Mutating a minibinder against a DUF4298 domain

The target is a DUF4298 domain-containing protein from Chloroflexota.

Target sequence: MLKVQIKEEYADILDPLQESVDEALHRYALEKVQTRILELEQRAQDWEERYGCSYDLFAYRTATDEEYVKQLDASAATQQWEGDLISWEFDTEALREWRRHLQKLLIK

Starting binder: VNLFDVKYDLFYAAHSELESFLDSQKVDDKHRRHFRKVRRDIYRALLDKLKEFVKGIDDDITEEELEKKFKEFVEKFLEYADKKLEELKKKLA

Here is the predicted structure of the unmutated complex.
Amino acid sequence: MLKVQIKEEYADILDPLQESVDEALHRYALEKVQTRILELEQRAQDWEERYGCSYDLFAYRTATDEEYVKQLDASAATQQWEGDLISWEFDTEALREWRRHLQKLLIK
Amino acid sequence: VNLFDVKYDLFYAAHSELESFLDSQKVDDKHRRHFRKVRRDIYRALLDKLKEFVKGIDDDITEEELEKKFKEFVEKFLEYADKKLEELKKKLA
């Protein structure tokens, strides 16, 4: 159990104190996690719009399909695909991690 | 320092530095396939090495110490990337 100090002026306002603090922290943590998830979902949508496919398909094609890679290299819009692949992988893993945190917060 | 959030910011900062470095490199069109493979390997190494970097720092590191260590990490990684590209250029010469 962690202990934190609270200004006495808050303790007078937040009665019962323990329950009020627990509820406020839960709400704040939930809002923070949801905000991060929304940011990552937007990034994932932006990747899908850029490449016209899911991450799994993009990773598979770039690993196995030389004609696809030649097409990506030939366009200024997609020639940076090597860096994008790694960023998209990182975003996909990050989204999975943050959704797991959300699940834990929802299970009281 | 909150490492849970910080690794996110560190990755994008390092990725931006690497992308800028790679964009500054002149590549012969005849050897684009060879450079593409090495560039892919370099980006993969960045992700792997950054994960190791984050695992190796204390949760109670100060922001100042983290910034210093991260700057050193990026400088060493860009030296690694440069070495890989120069090795390829010698093989193709």

All structures and changes in binding here are computed, not measured.

Introduce F4Y+R40T+L47M and you get a predicted decline in binding. In the binder's first helix, Y4 keeps the contact with target W98 but loses H101. In the second, R40 hydrogen-bonds to the target's T62 backbone and rests on W81, whereas the short T40 only grazes E82. M47 adds target E89 to leucine's contacts with I86 and F90. The losses may outweigh that gain, and the starting design stays the reference.

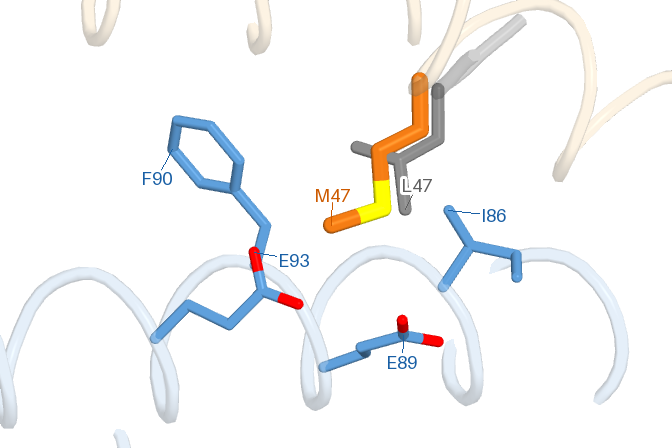
L47M beside target I86, E89, F90 and E93, with the old side chain gray, the new one orange and target residues blue. Only one of the repeated predictions is pictured each time, with dashes for its possible hydrogen bonds; the text follows the consensus of the predictions, so the two can differ.

Y12F+R36L+R40E: a far worse binder by prediction, with no reliable bound arrangement to inspect. Binder Y12 loses the hydroxyl that can hydrogen-bond to target R43 and D91, and L36 cannot replace arginine's salt bridge to target D73. E40 also puts a negative charge on a helix that faces several target carboxylates. Any of these could be responsible.

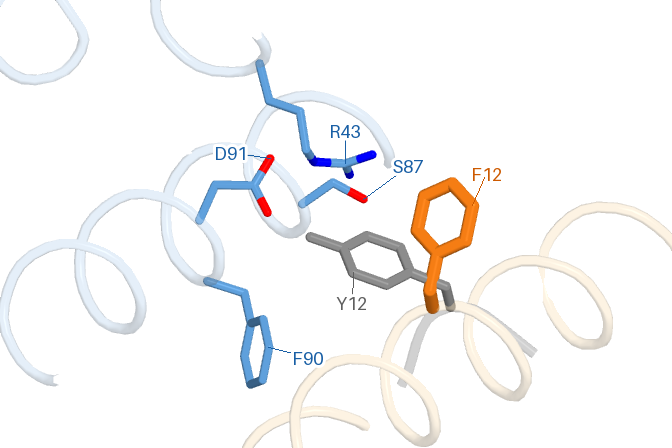
Y12F with target R43, S87, F90 and D91.

With Y8Q in place, the binder plausibly binds better, according to the prediction. Glutamine keeps tyrosine's contact with target F90 and adds a hydrogen bond to W98, while binder K7 also settles against F90. A slimmer side chain with a polar tip seems to suit this spot. This mutant becomes the reference.

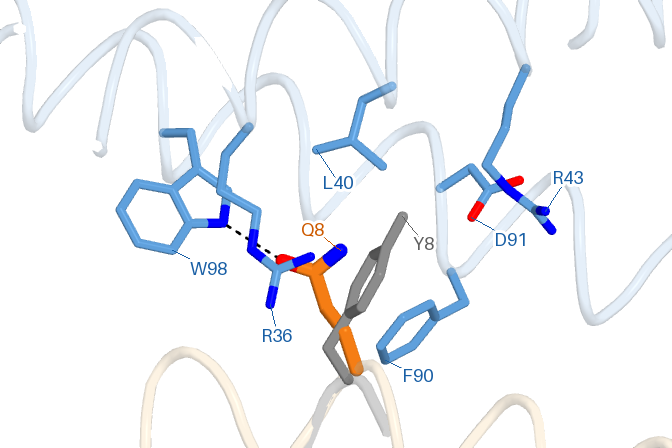
Y8Q among target R36, L40, R43, F90, D91 and W98.

The model estimates that H15V+R40I+L47K boosts binding. V15 gives up histidine's hydrogen bonds to target S87 and the G83 backbone. I40 sits against target W81 and E82, which R40 only brushes in the reference. K47 keeps leucine's contacts with target I86, E89 and F90 and forms salt bridges to E89 and E93. Binder Q8 meanwhile switches its hydrogen bond from W98 to D91.

Lysine looks well suited here, since its carbon chain can cover a hydrophobic patch while its charge reaches the acidic rim, but the three mutations are not tested separately. All are carried forward.

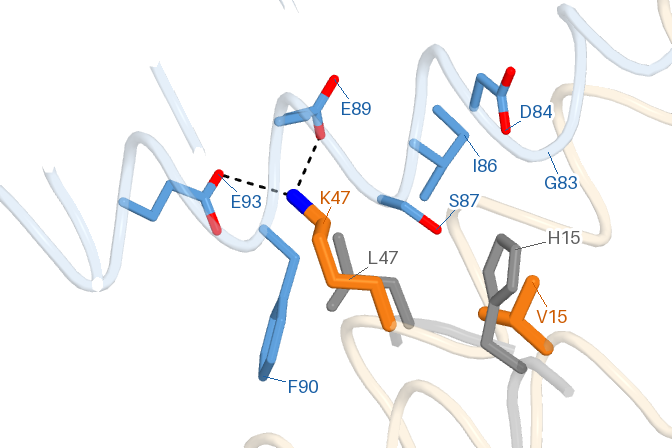
L47K and H15V with target G83, D84, I86, S87, E89, F90 and E93.

The F4N+E19Q mutant is predicted to bind more strongly than the reference. N4 still touches target W98 and gains a backbone hydrogen bond with target R36. Q19 lies against target Q80, which the glutamate hardly reaches. Nearby, binder Q8 now contacts target L40 and R43, and binder D9 pairs with R43, although K7 loses its salt bridge to target E97. The first helix may be seating better overall. Both mutations join the reference.

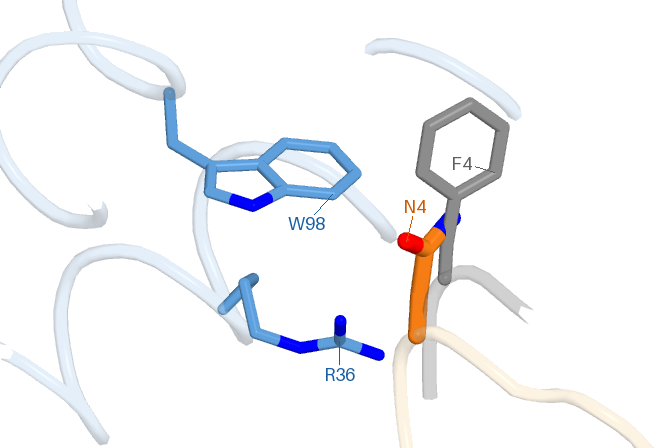
F4N next to target R36 and W98.

Put in R33K and you get no real shift in predicted binding. Arginine and lysine both form a salt bridge from the second helix to target E66, so either positive side chain appears to serve. The reference keeps R33.

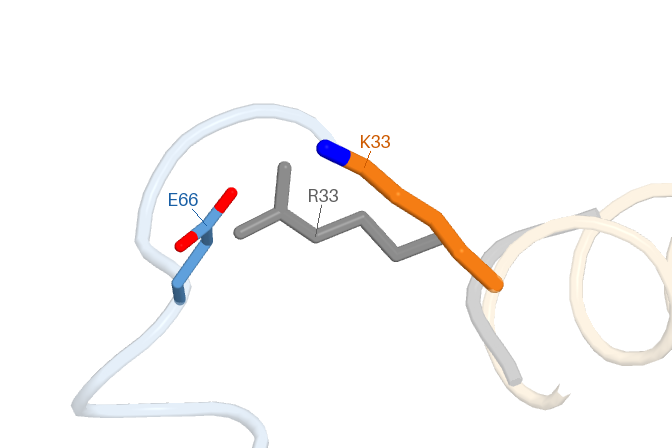
R33K and target E66.

D23S: essentially no change in computed binding. Neither residue at this first-helix position makes a lasting contact with the target. Some contacts move elsewhere, with binder R32 gaining a salt bridge to target E66 and binder R36 losing its bridges to D73 and E82, but there is no apparent net effect. The mutation is not kept.

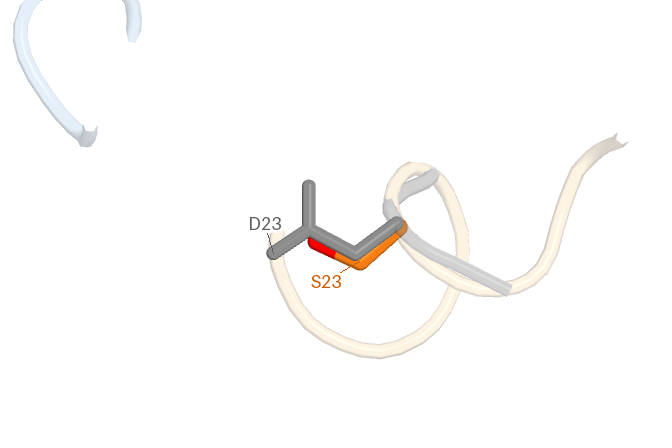
D23S, with no target residue close enough to be drawn.

With R39N+K51R, the binder is expected to bind less well. N39 reduces a salt bridge with target E82 to a neutral hydrogen bond, while R51 reproduces lysine's contact with F90 and its bridge to E93. The bridges from binder R36 to target E82 and from binder D9 to target R43 also go, though R36 picks up E66. Weaker charge pairing around E82 is a reasonable suspect, and the reference stands.

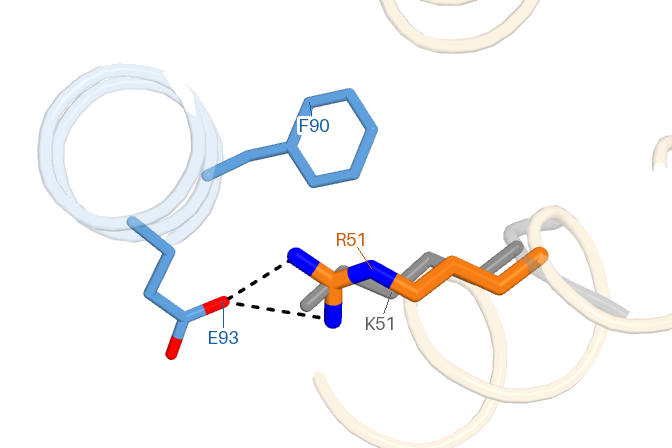
K51R beside target F90 and E93.

The model estimates that N4G+F11V+R39G sharply diminishes binding, and it finds no convincing placement for the binder. In the reference, F11 lies across target I86, S87 and F90, a surface valine is probably too short to cover. The glycines remove the side chains that meet target W98 and E82, and may also destabilize the helices. The individual costs can't be separated.

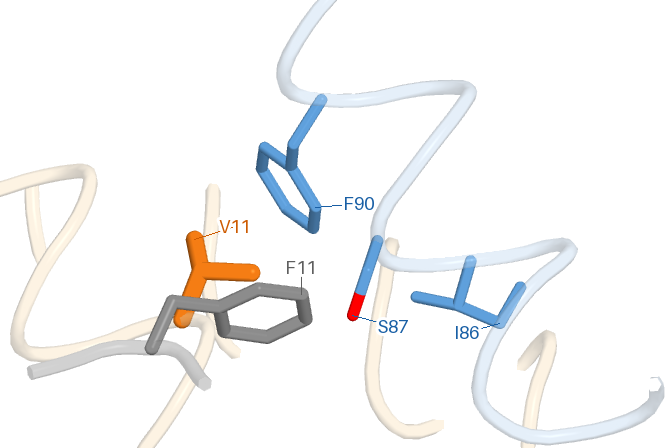
F11V with target I86, S87 and F90.

The Q8L+R33K+R44K mutant looks much weaker than the reference in the prediction. L8 keeps target R43 and F90 but loses L40, and the bridge from binder D9 to target R43 disappears. K33 still pairs with target E66, and K44, like the arginine, touches I86 and pairs with E89. Since R33K alone is neutral, suspicion falls on the other two, with the more visible disruption around position 8.

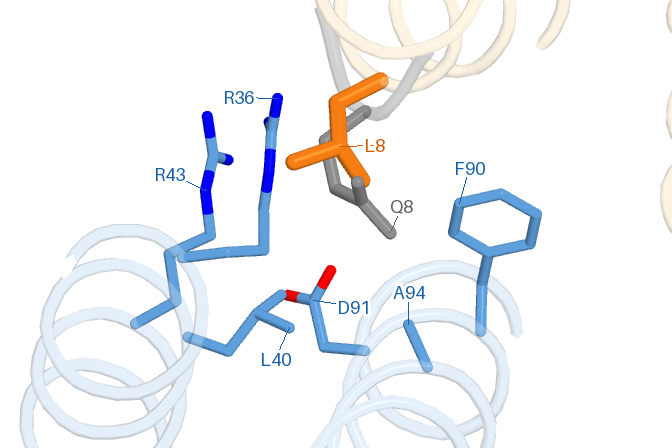
Q8L among target R36, L40, R43, F90, D91 and A94.

Introduce D5M+R36L and predicted binding drops steeply. M5 reaches target W98, where D5 only skims target R36. On the second helix, L36 still rests on target W81 and E82 but cannot form arginine's salt bridges to D73 and E82. Binder N4 also loses its backbone hydrogen bond. The missing charge may matter, though D23S loses the same bridges in its model without a penalty, so they are unlikely to be the whole explanation.

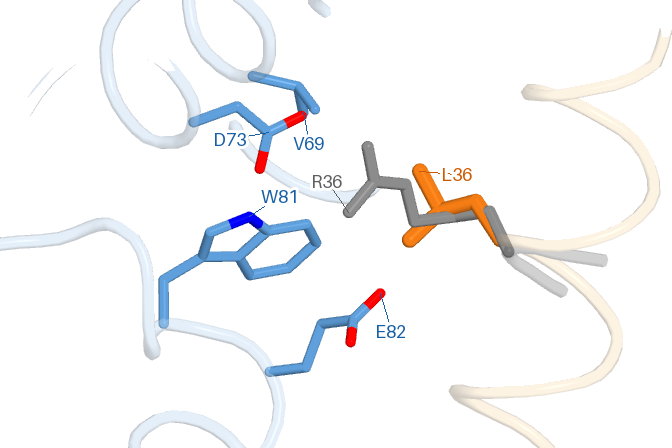
R36L with target V69, D73, W81 and E82.

Q8M: a worse binder in the calculation. Methionine touches target L40, R43 and F90 just as glutamine does, but binder D9 loses its bridge to target R43 and binder Y12 no longer packs against D91. The same neighboring contacts go in the Q8L mutant. Glutamine's amide may support this polar cluster in a way that a hydrophobic side chain does not, so Q8 stays.

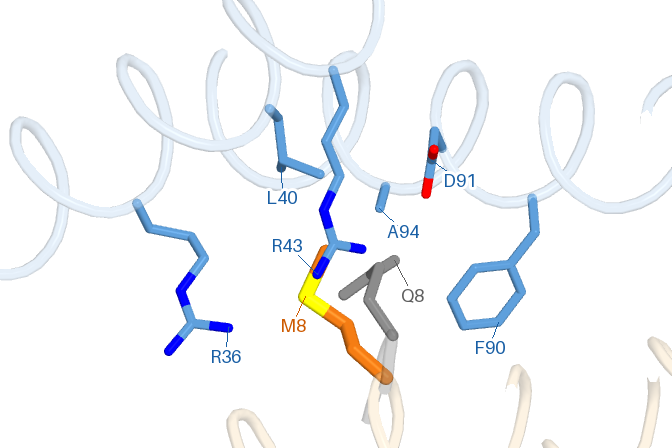
Q8M among target R36, L40, R43, F90, D91 and A94.

With D9N+R36K, the binder is expected to bind far less well. Neutral N9 loses the salt bridge to target R43 and hardly touches it. K36 keeps the bridges to target D73 and E82 but no longer packs against W81 and E82. Arginine's flat guanidinium may therefore contribute shape as well as charge, though the loss at position 9 could also account for the drop.

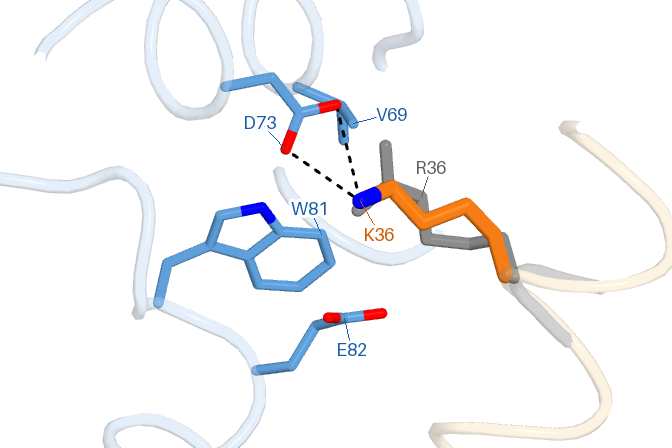
R36K with target V69, D73, W81 and E82.

The model puts Y43E+K51H far below the reference for binding. Binder Y43 covers target E82, G83 and I86, whereas E43 loses G83 and brings its negative charge close to E82. H51 keeps target F90 but gives up the bridge to E93. Both changes look poorly matched to this acidic surface.

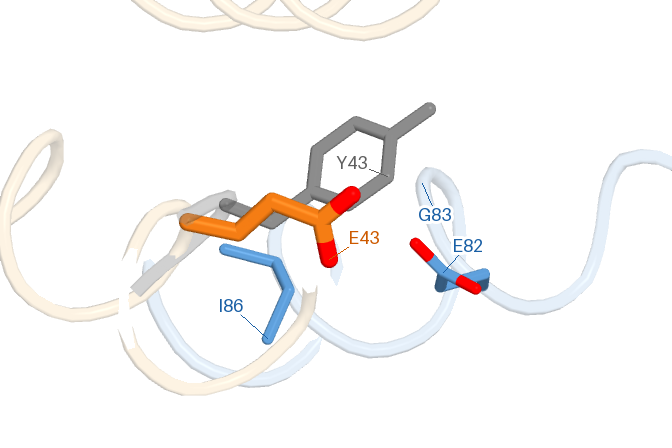
Y43E against target E82, G83 and I86.

The S16G+R33K+E75K mutant is predicted to bind about as strongly as the reference. Position 16 in the first helix and position 75 in the third have no persistent target contact before or after, and K33 again preserves the bridge to target E66. None of these is carried forward.

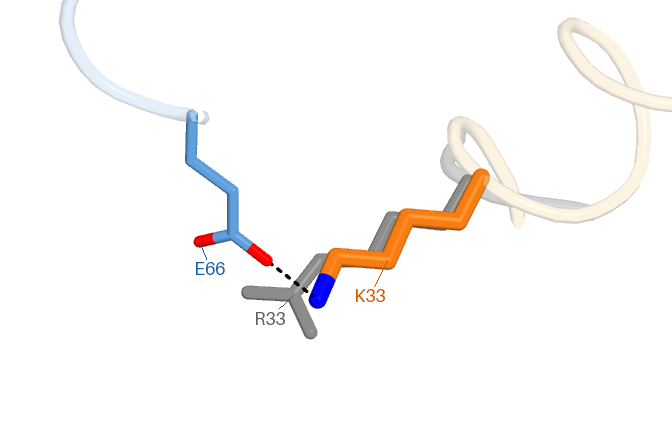
R33K alongside target E66.

Introduce Y43K+K51F and you get a large predicted decline. K43 forms a salt bridge with target E82 and still touches I86, but loses tyrosine's packing on E82 and G83. F51 makes no stable contact, giving up both target F90 and E93. A complementary charge at 43 does not rescue this pair, though the ring there and the lysine at 51 are again lost together, so their shares remain unknown.

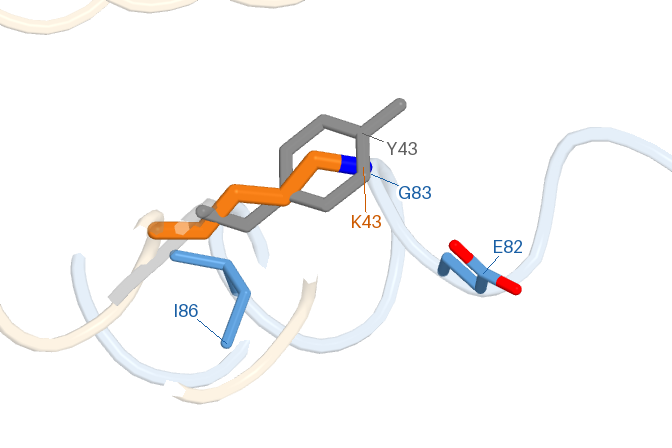
Y43K against target E82, G83 and I86.

The best design overall carries F4N+Y8Q+H15V+E19Q+R40I+L47K. It is predicted to bind far better than the starting design, with a confidently modelled interface.

Final binder: VNLNDVKQDLFYAAVSELQSFLDSQKVDDKHRRHFRKVRIDIYRALKDKLKEFVKGIDDDITEEELEKKFKEFVEKFLEYADKKLEELKKKLA

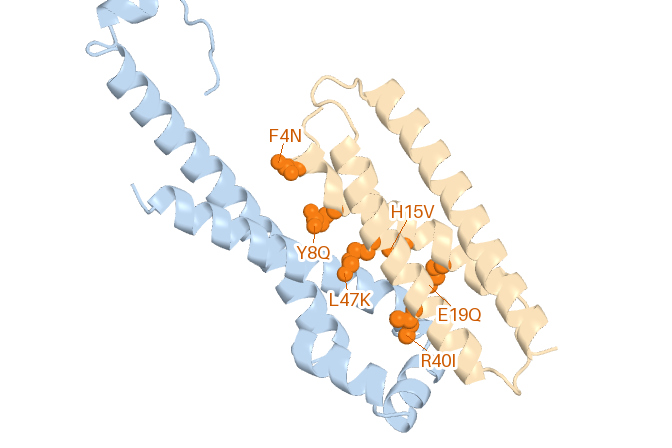
The whole final complex, with the target pale blue, the binder pale orange and side chains that differ from the start as orange spheres.

For this target, the predictions favor a binder that covers the helical patch around G83, I86, S87 and F90 and matches the charges around it. Binder F11 and Y43 supply the aromatic cover. Along the first helix, the preferred combination is glutamine at 8, an acid at 9 to meet target R43, and tyrosine at 12 to hydrogen-bond to target R43 and D91. N4, V15, Q19 and I40 fill out the edges, each having arrived alongside other mutations.

On the second helix, the predictions favor long, positive side chains: arginine or lysine at 33 for target E66, R36 for D73, W81 and E82, R39 for E82, R44 and K47 for E89, and K47 and K51 for E93. Positions 16, 23 and 75 tolerate the changes tried.

The models argue against hydrophobic replacements for Q8, shrinking or replacing the central aromatics, replacing R36, and removing positive charge or adding acids opposite the target's glutamates. Position 8 has the most direct evidence, while the other warnings rest on mutants with several changes at once.